Stepwise replacements in a minibinder against a DUF3889 domain-containing protein

The target was a DUF3889 domain-containing protein from Bacillaceae.

Target sequence: MKKYFVSFMLMLALFINFQELGHAQQADYEKYGRIAMAVVKADFPNDPVRDYEYLGRKKIDNTKVEDGFRFKVQENNQLFFVTIRVNHDLTNNKLLSLTVEAQKQ

Starting binder: SIVDRVEEQLRERGFSEEEIEEVLERLREALRNAPENGEFVVVIDADGDRFALAYRYRLPDGTRKLYYIFPLRDPTEDSVEALATAIAAAAR

Here is the predicted structure of the unmutated complex.
Amino acid sequence: MKKYFVSFMLMLALFINFQELGHAQQADYEKYGRIAMAVVKADFPNDPVRDYEYLGRKKIDNTKVEDGFRFKVQENNQLFFVTIRVNHDLTNNKLLSLTVEAQKQ
Amino acid sequence: SIVDRVEEQLRERGFSEEEIEEVLERLREALRNAPENGEFVVVIDADGDRFALAYRYRLPDGTRKLYYIFPLRDPTEDSVEALATAIAAAAR
């Protein structure tokens, strides 16, 4: 079974799930996706970003959520994953924390 | 201690007691979760309305982690990018 077929099916499943989220939630997470990309580019300024995936939103408590974003970054001839997790408060739009995890394969 | 040094820096920059306590609480939490052998780098940027504290360490498996502690109320792509760039430059 081809790797691209499995990846395509995973992207379709993610898309379907996000369509059931509220309109405000979708717009909100896209802002944090752009913020996450800015952080990746600052931390890896000479390494092209080849792919990106939204990992979904996790509820932390009544007012705080965590949005996950995974980037595929190329360093020389190798790809590695950079995972950004953004913890933020929905009531005041305060960015509470952001974590960067770079994993080489 | 690094908590004491961060507190001193925040006071020198004129942060309120409430802001200082919020930052220090998050810093203590990050330190409890950090591995003992990690290289710890702390950056304080308080230019304008921006504020960031960053903590960087390396896991035994080679994974690199960087934590940002932000008291930004309404972050933008530009404000976060500038802050991340300053943190990266300080960490060298």
């Amino acid at each position: 079974m081809k790797k691209y077929f499995v990846s395509f099916m995973l992207m379709l499943a993610l898309f379907i799930n996000f369509q059931e989220l509220g309109h405000a939630q979708q717009a909100d997470y896209e802002k944090y996706g752009r913020i996450a990309m800015a952080v990746v580019k600052a931390d890896f300024p000479n390494d092209p970003v080849r792919d990106y995936e939204y990992l979904g939103r996790k509820k932390i408590d009544n007012t705080k959520v965590e949005d996950g974003f995974r980037f595929k970054v190329q360093e020389n001839n190798q790809l590695f994953f950079v995972t950004i997790r953004v913890n933020h408060d929905l009531t005041n739009n305060k960015l509470l924390s952001l974590t960067v995890e770079a994993q080489k394969q | 201690s690094i908590v004491d040094r961060v507190e001193e820096q925040l006071r020198e920059r004129g942060f309120s007691e409430e802001e200082i306590e919020e930052v220090l609480e998050r810093l203590r939490e990050a330190l409890r979760n950090a591995p003992e052998n990690g290289e710890f780098v702390v950056v304080i940027d308080a230019d304008g309305d921006r504020f960031a504290l960053a903590y960087r360490y390396r896991l035994p498996d080679g994974t690199r982690k960087l934590y940002y502690i932000f008291p930004l109320r309404d972050p933008t792509e530009d404000s976060v990018e500038a802050l991340a760039t300053a943190i990266a430059a300080a960490a060298r």

All structures and binding effects here were predicted by computation, and none was measured.

Step 1 was R64F/E77R/E81P, predicted to be highly detrimental to binding. No reliable complex emerged. Binder Glu77 had formed a salt bridge with target Arg34, which an arginine would probably repel. Proline at 81 could also have disrupted the binder's third helix where it met target Ala38. The starting design remained the incumbent.

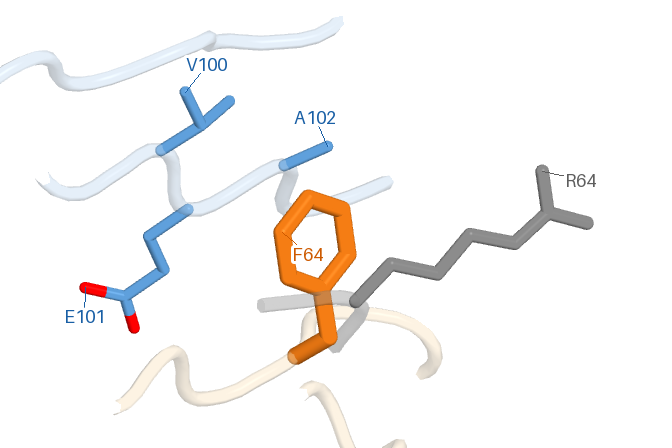
R64F overlaid on the earlier pose near target Val100, Glu101 and Ala102, with the old side chain gray, the new one orange and target residues blue. Throughout, dashed lines are the polar contacts of just the one model drawn; the discussion ignores those that don't recur across predictions.

Step 2, R64I/K65M/Y67V, likely favored complex formation and became the incumbent. All three lay in the binder's third strand, which paired with a target strand. Ile64 kept the backbone hydrogen bonding to target Ala102, Met65 still lay against Glu101, and Val67 only grazed Thr99, where tyrosine had packed. Binder Tyr68 gained packing against target Asp43, though binder Arg73 came near the like-charged target Lys94. Isoleucine and valine suit strands and may have steadied the pairing.

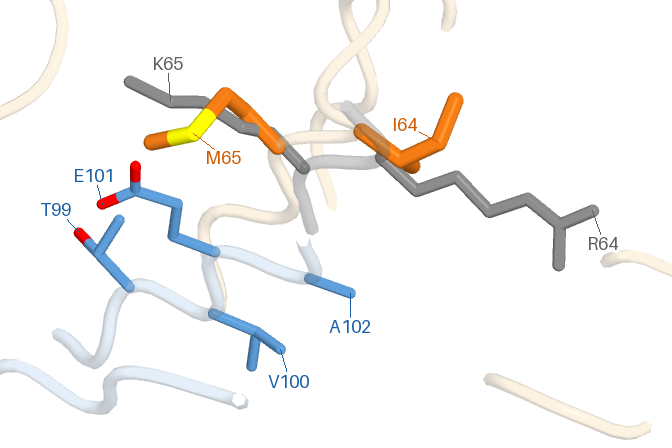
R64I and K65M beside target Thr99, Val100, Glu101 and Ala102.

In step 3, the L72Q variant was predicted to gain affinity and was carried forward. Like leucine, glutamine at this binder loop position hydrogen-bonded to target Leu95 through its backbone. The close approach of binder Arg73 to target Lys94 disappeared, so the polar replacement may have let the loop settle with less repulsion.

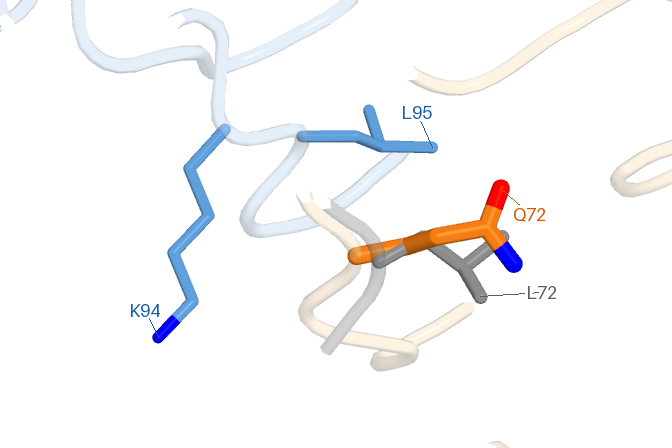
L72Q beside target Lys94 and Leu95.

After M65L/I69A/P71I in step 4, predicted affinity was much lower, and no dependable pose was found. Binder Met65 had rested on target Glu101, while Ile69 and Pro71 only brushed the stretch from Lys94 to Ser97. Such light contacts hardly explained the loss, though the shape of the binder's strand and loop may have suffered.

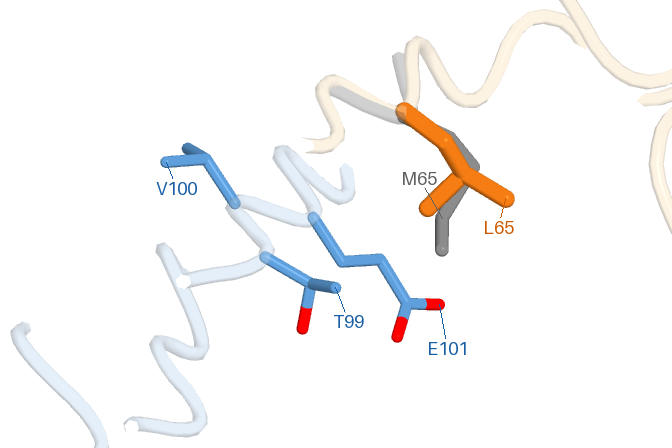
M65L beside target Thr99, Val100 and Glu101.

Step 5, L66S/F70I/P75N, was strongly detrimental to modelled binding, and the pose shifted. Binder Ser66 kept its backbone pairing with target Val100 but lost leucine's packing there, and Ile70 reached Leu95 but no longer Leu98. Asn75 turned toward Lys94 and Leu95, leaving the target helix where proline had touched Lys31, Tyr32 and Ile35. The smaller or more polar side chains probably covered the target's hydrophobic surface less well.

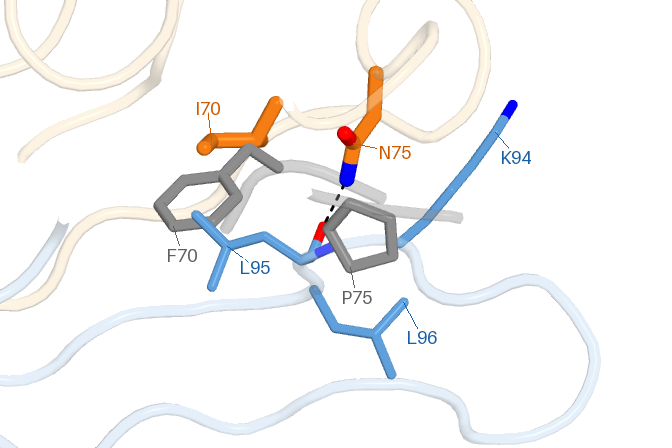
P75N and F70I near target Lys94, Leu95 and Leu96, with the old binder overlaid on the new pose.

Step 6, M65E/I69K/D74E, likely disfavored complex formation strongly, leaving no trustworthy pose. Binder Glu65 would have placed a negative charge beside target Glu101, and Lys69 put a charge on a hydrophobic strand position. Glu74 lengthened a loop residue whose backbone had bonded to target Asn93. Any of these could have contributed.

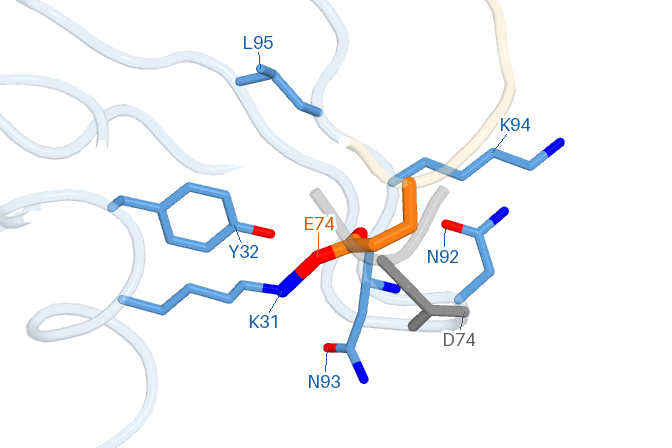
D74E among target Lys31, Tyr32, Asn92, Asn93, Lys94 and Leu95.

The F70K/P71L/P75A variant of step 7 was expected to lose much of its affinity, and it could not be placed reliably. Binder Phe70 had covered target Leu95 and Leu98, a greasy patch poorly suited to lysine. Removing both prolines may also have loosened the loop.

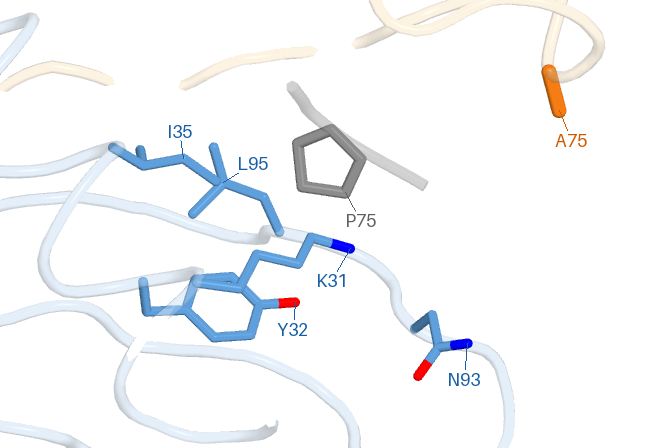
P75A overlaid on the earlier pose near target Lys31, Tyr32, Ile35, Asn93 and Leu95.

After E22Q/R26E/V80F in step 8, computed affinity was far lower. In the binder's second helix, Gln22 gave up the salt bridge to target Lys94, while Glu26 made a new one to target Lys64. Phe80 packed on target Ile35 as valine had, but the binder loop lost its backbone bonds to target Asn93 and Leu95. The bulkier ring may have displaced that loop.

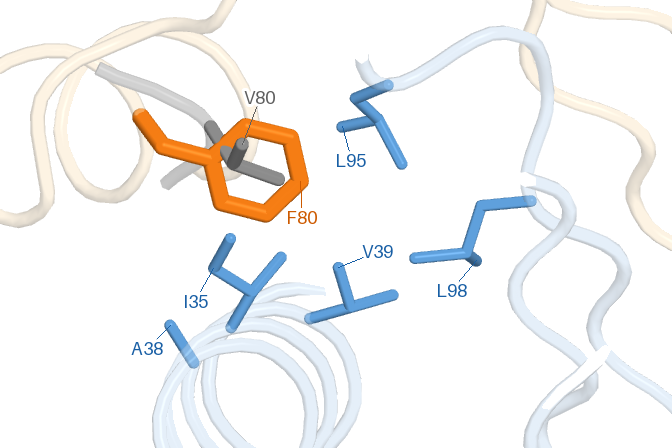
V80F among target Ile35, Ala38, Val39, Leu95 and Leu98.

In step 9, D61S/E77Q/A84I proved very detrimental to predicted binding. Binder position 61 had no lasting target contact before or after. Gln77 still touched target Arg34 but could not form the salt bridge. Ile84 packed on target Val39 and Ala42, while binder Tyr68 lost its packing on Val39 and Asp43, suggesting that the larger neighbor crowded it.

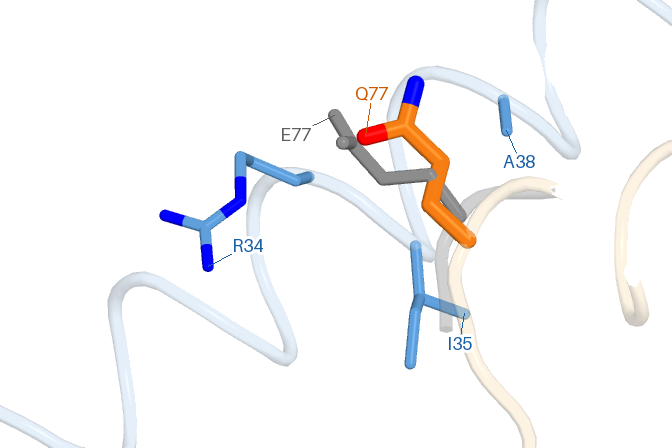
E77Q beside target Arg34, Ile35 and Ala38.

Step 10, R26K/T63R/A84V, likely disfavored complex formation. Binder Lys26 only skimmed target Leu96, where arginine had packed, and Arg63 added a salt bridge to target Glu101. Val84 reached target Val39, and Tyr68 again lost that contact, consistent with limited room at position 84.

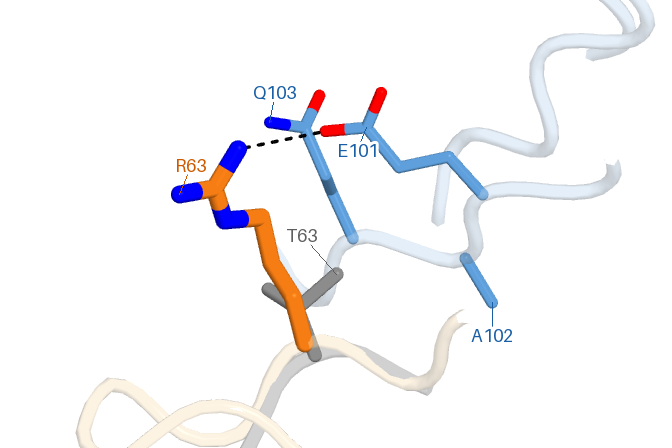
T63R beside target Glu101, Ala102 and Gln103.

The R58P/Q72K/R73H variant of step 11 lost affinity in the prediction. Binder position 58 stayed clear of the target, but proline suits a strand poorly. Lys72 lost the backbone bond to target Leu95, and His73 lacked arginine's packing on Asn92 and Lys94. Binder Asp74 traded its bond to target Asn93 for a salt bridge to Lys31, so the loop seemed to have partly lifted away.

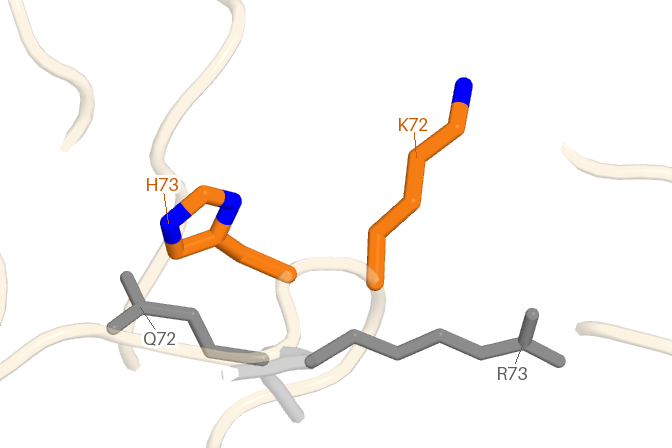
R73H and Q72K, with the old binder overlaid on the new pose and no target residue near enough to draw.

After Y68W/P75Q/V80K in step 12, modelled affinity was much lower and the binder moved. Binder Tyr68 had packed on target Val39, Asp43, Leu98 and Val100 and hydrogen-bonded to Asp43. Tryptophan kept only the Leu98 contacts, perhaps being too large for the site. Gln75 left the target helix, and Lys80 brought a positive charge close to target Lys31.

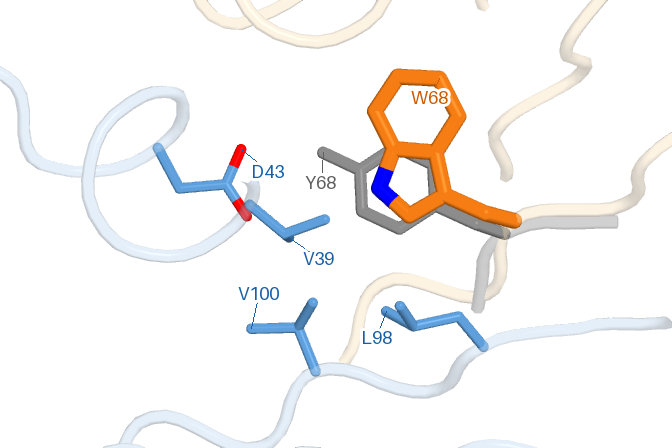
Y68W with target Val39, Asp43, Leu98 and Val100.

Step 13, L66R/V67L/P75A, was detrimental to predicted binding. Binder Arg66 formed a salt bridge with target Asp43, but Tyr68 lost its packing on Asp43 and Val39, possibly through competition for that space. Leu67 made only glancing contact, like valine. Ala75 kept the backbone bond to target Lys31 but no longer touched Ile35.

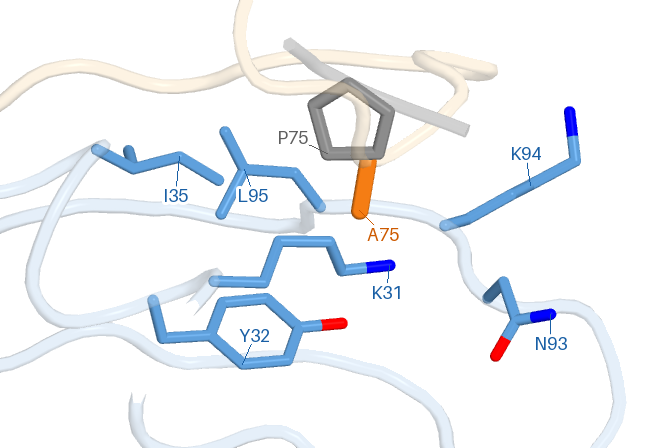
P75A among target Lys31, Tyr32, Ile35, Asn93, Lys94 and Leu95.

Step 14, E22I/I64M/F70Y, likely disfavored complex formation by a wide margin. Binder Ile22 lost the salt bridge to target Lys94, while Met64 preserved the backbone pairing with Ala102. Tyr70 touched target Leu95 but no longer Leu98, and its hydroxyl may have been unwelcome among these leucines.

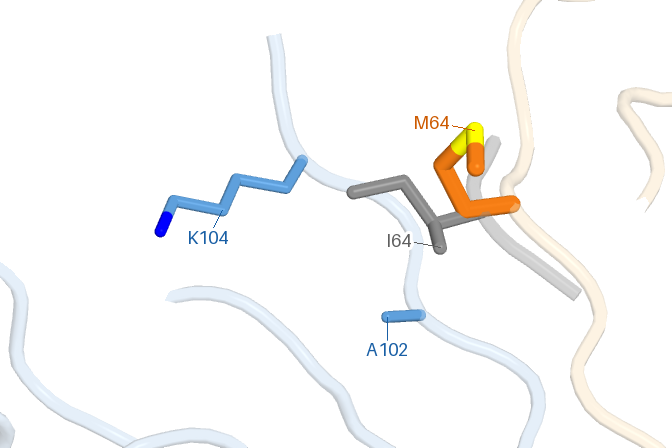
I64M beside target Ala102 and Lys104.

The G62A/I64L/Y68S variant of step 15 was predicted to lose affinity sharply, with no credible complex. Binder Gly62 had made no stable target contact, and Ile64 had bonded through its backbone. Serine at 68 removed the ring bridging the target's helix and strand, a plausible cause that this combination could not isolate.

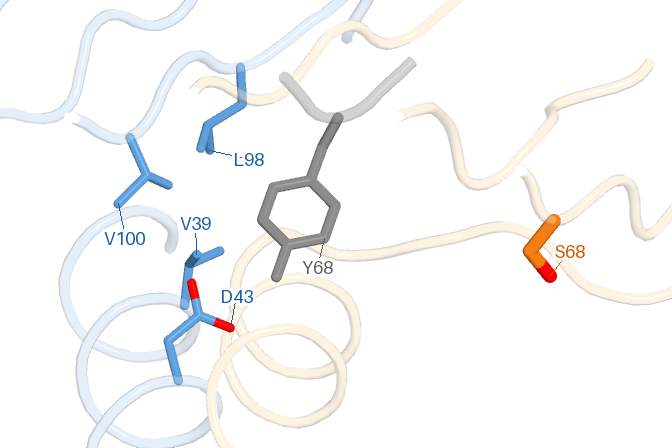
Y68S overlaid on the earlier pose near target Val39, Asp43, Leu98 and Val100.

After Y68F/R73Q/D74N in step 16, expected affinity was far lower, again without a reliable pose. Binder Phe68 kept the ring but lacked the hydroxyl for bonding to target Asp43. That bond may have mattered, although two loop residues that had contacted the target between Asn92 and Lys94 also lost their charges.

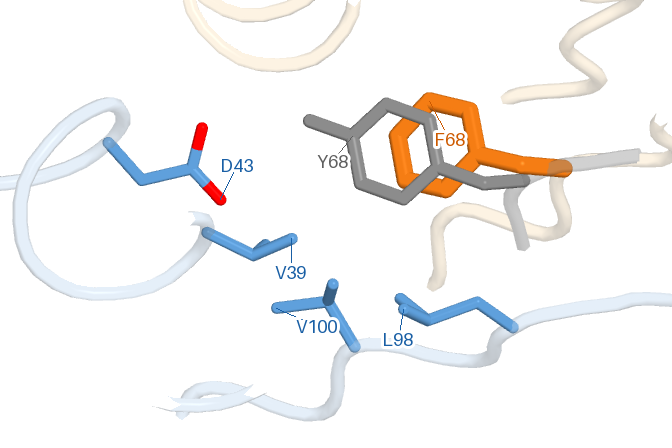
Y68F with target Val39, Asp43, Leu98 and Val100.

Step 17, D4E/S79E/T85E, was highly beneficial to predicted binding and became the incumbent. None of these glutamates, in the binder's first and third helices, touched the target steadily, and Thr85 had only grazed target Ala42. The binder loop rearranged, giving up earlier backbone bonds as Asp74 packed on target Lys94 and bonded to the Leu95 backbone. Direct contacts did not explain the gain. Glutamate may have stabilized the helices, or the added negative charge may have suited the target's nearby lysines and arginine.

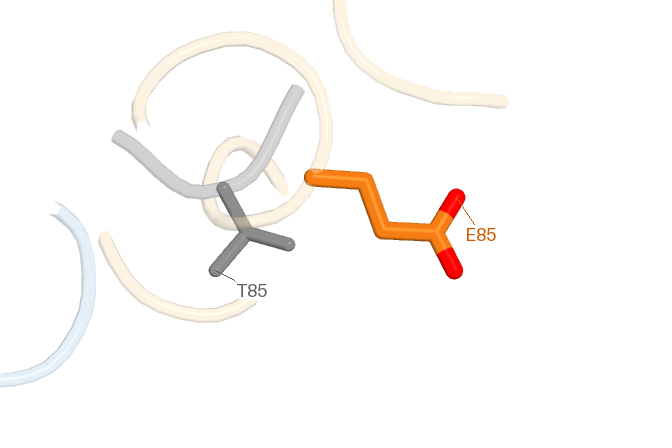
T85E, with the old binder overlaid on the new pose and no target residue near enough to draw.

Step 18, L66I/R73M/I87L, likely disfavored complex formation strongly. Binder Ile66 kept leucine's contacts with target Val100, and Met73 packed on Lys94, which arginine had barely reached. However, Leu87 lost isoleucine's packing on target Ala42 and Asp43, and binder Asp74 let go of target Leu95. Both helix and loop appeared less well seated.

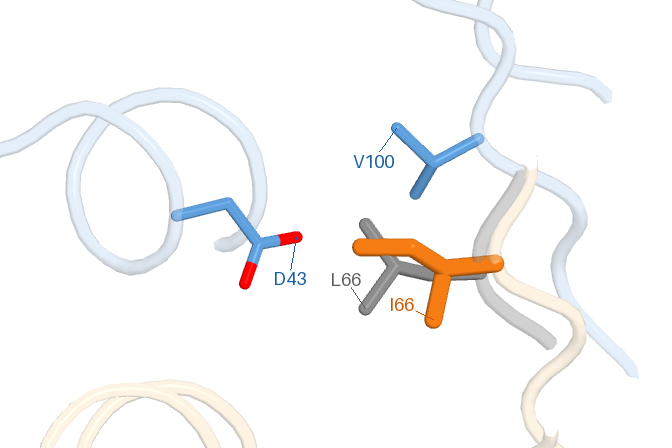
L66I beside target Asp43 and Val100.

The best design was that of step 17. It carried R64I/K65M/Y67V, L72Q and D4E/S79E/T85E, and was predicted to bind far better than the start, with a confidently modelled interface.

Final binder: SIVERVEEQLRERGFSEEEIEEVLERLREALRNAPENGEFVVVIDADGDRFALAYRYRLPDGTIMLVYIFPQRDPTEDEVEALAEAIAAAAR

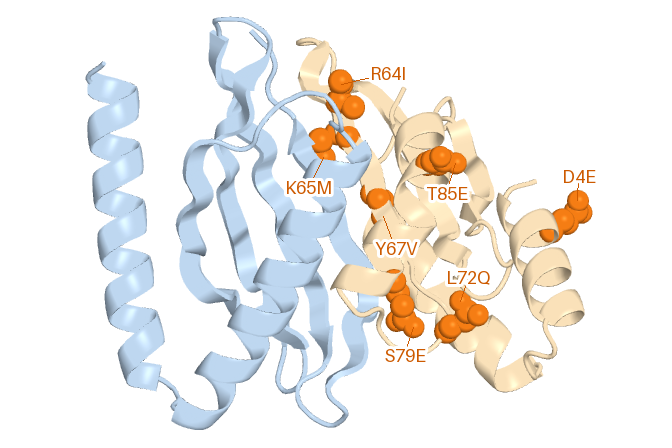
The final complex, with the target pale blue, the binder pale orange and side chains differing from the start as orange spheres.

The predictions favored a binder that paired its backbone with target Leu98, Val100 and Ala102 through positions 68, 66 and 64, with mostly hydrophobic side chains along that strand. They favored tyrosine at binder 68, its ring between target Val39, Leu98 and Val100 and its hydroxyl by Asp43, along with Leu66 on Val100 and Phe70 on Leu95. Acidic binder residues at 74 and 77 complemented target Lys94 and Arg34, and binder Arg26 reached the backbone of Leu95 and Leu96. Against the target helix, the preferred binder side chains were compact and hydrophobic: Val80, Ala84 and Ile87. Glutamine at 72 and glutamates on helix positions away from the interface were also favored.

The predictions argued against replacing binder Tyr68 or Pro75, adding bulk at 80 or 84, putting polar groups at 70, or removing the acids at 22 and 77. New salt bridges did not rescue variants that lost packing elsewhere. Only L72Q was tested alone, so the other preferences remained inferences from grouped replacements.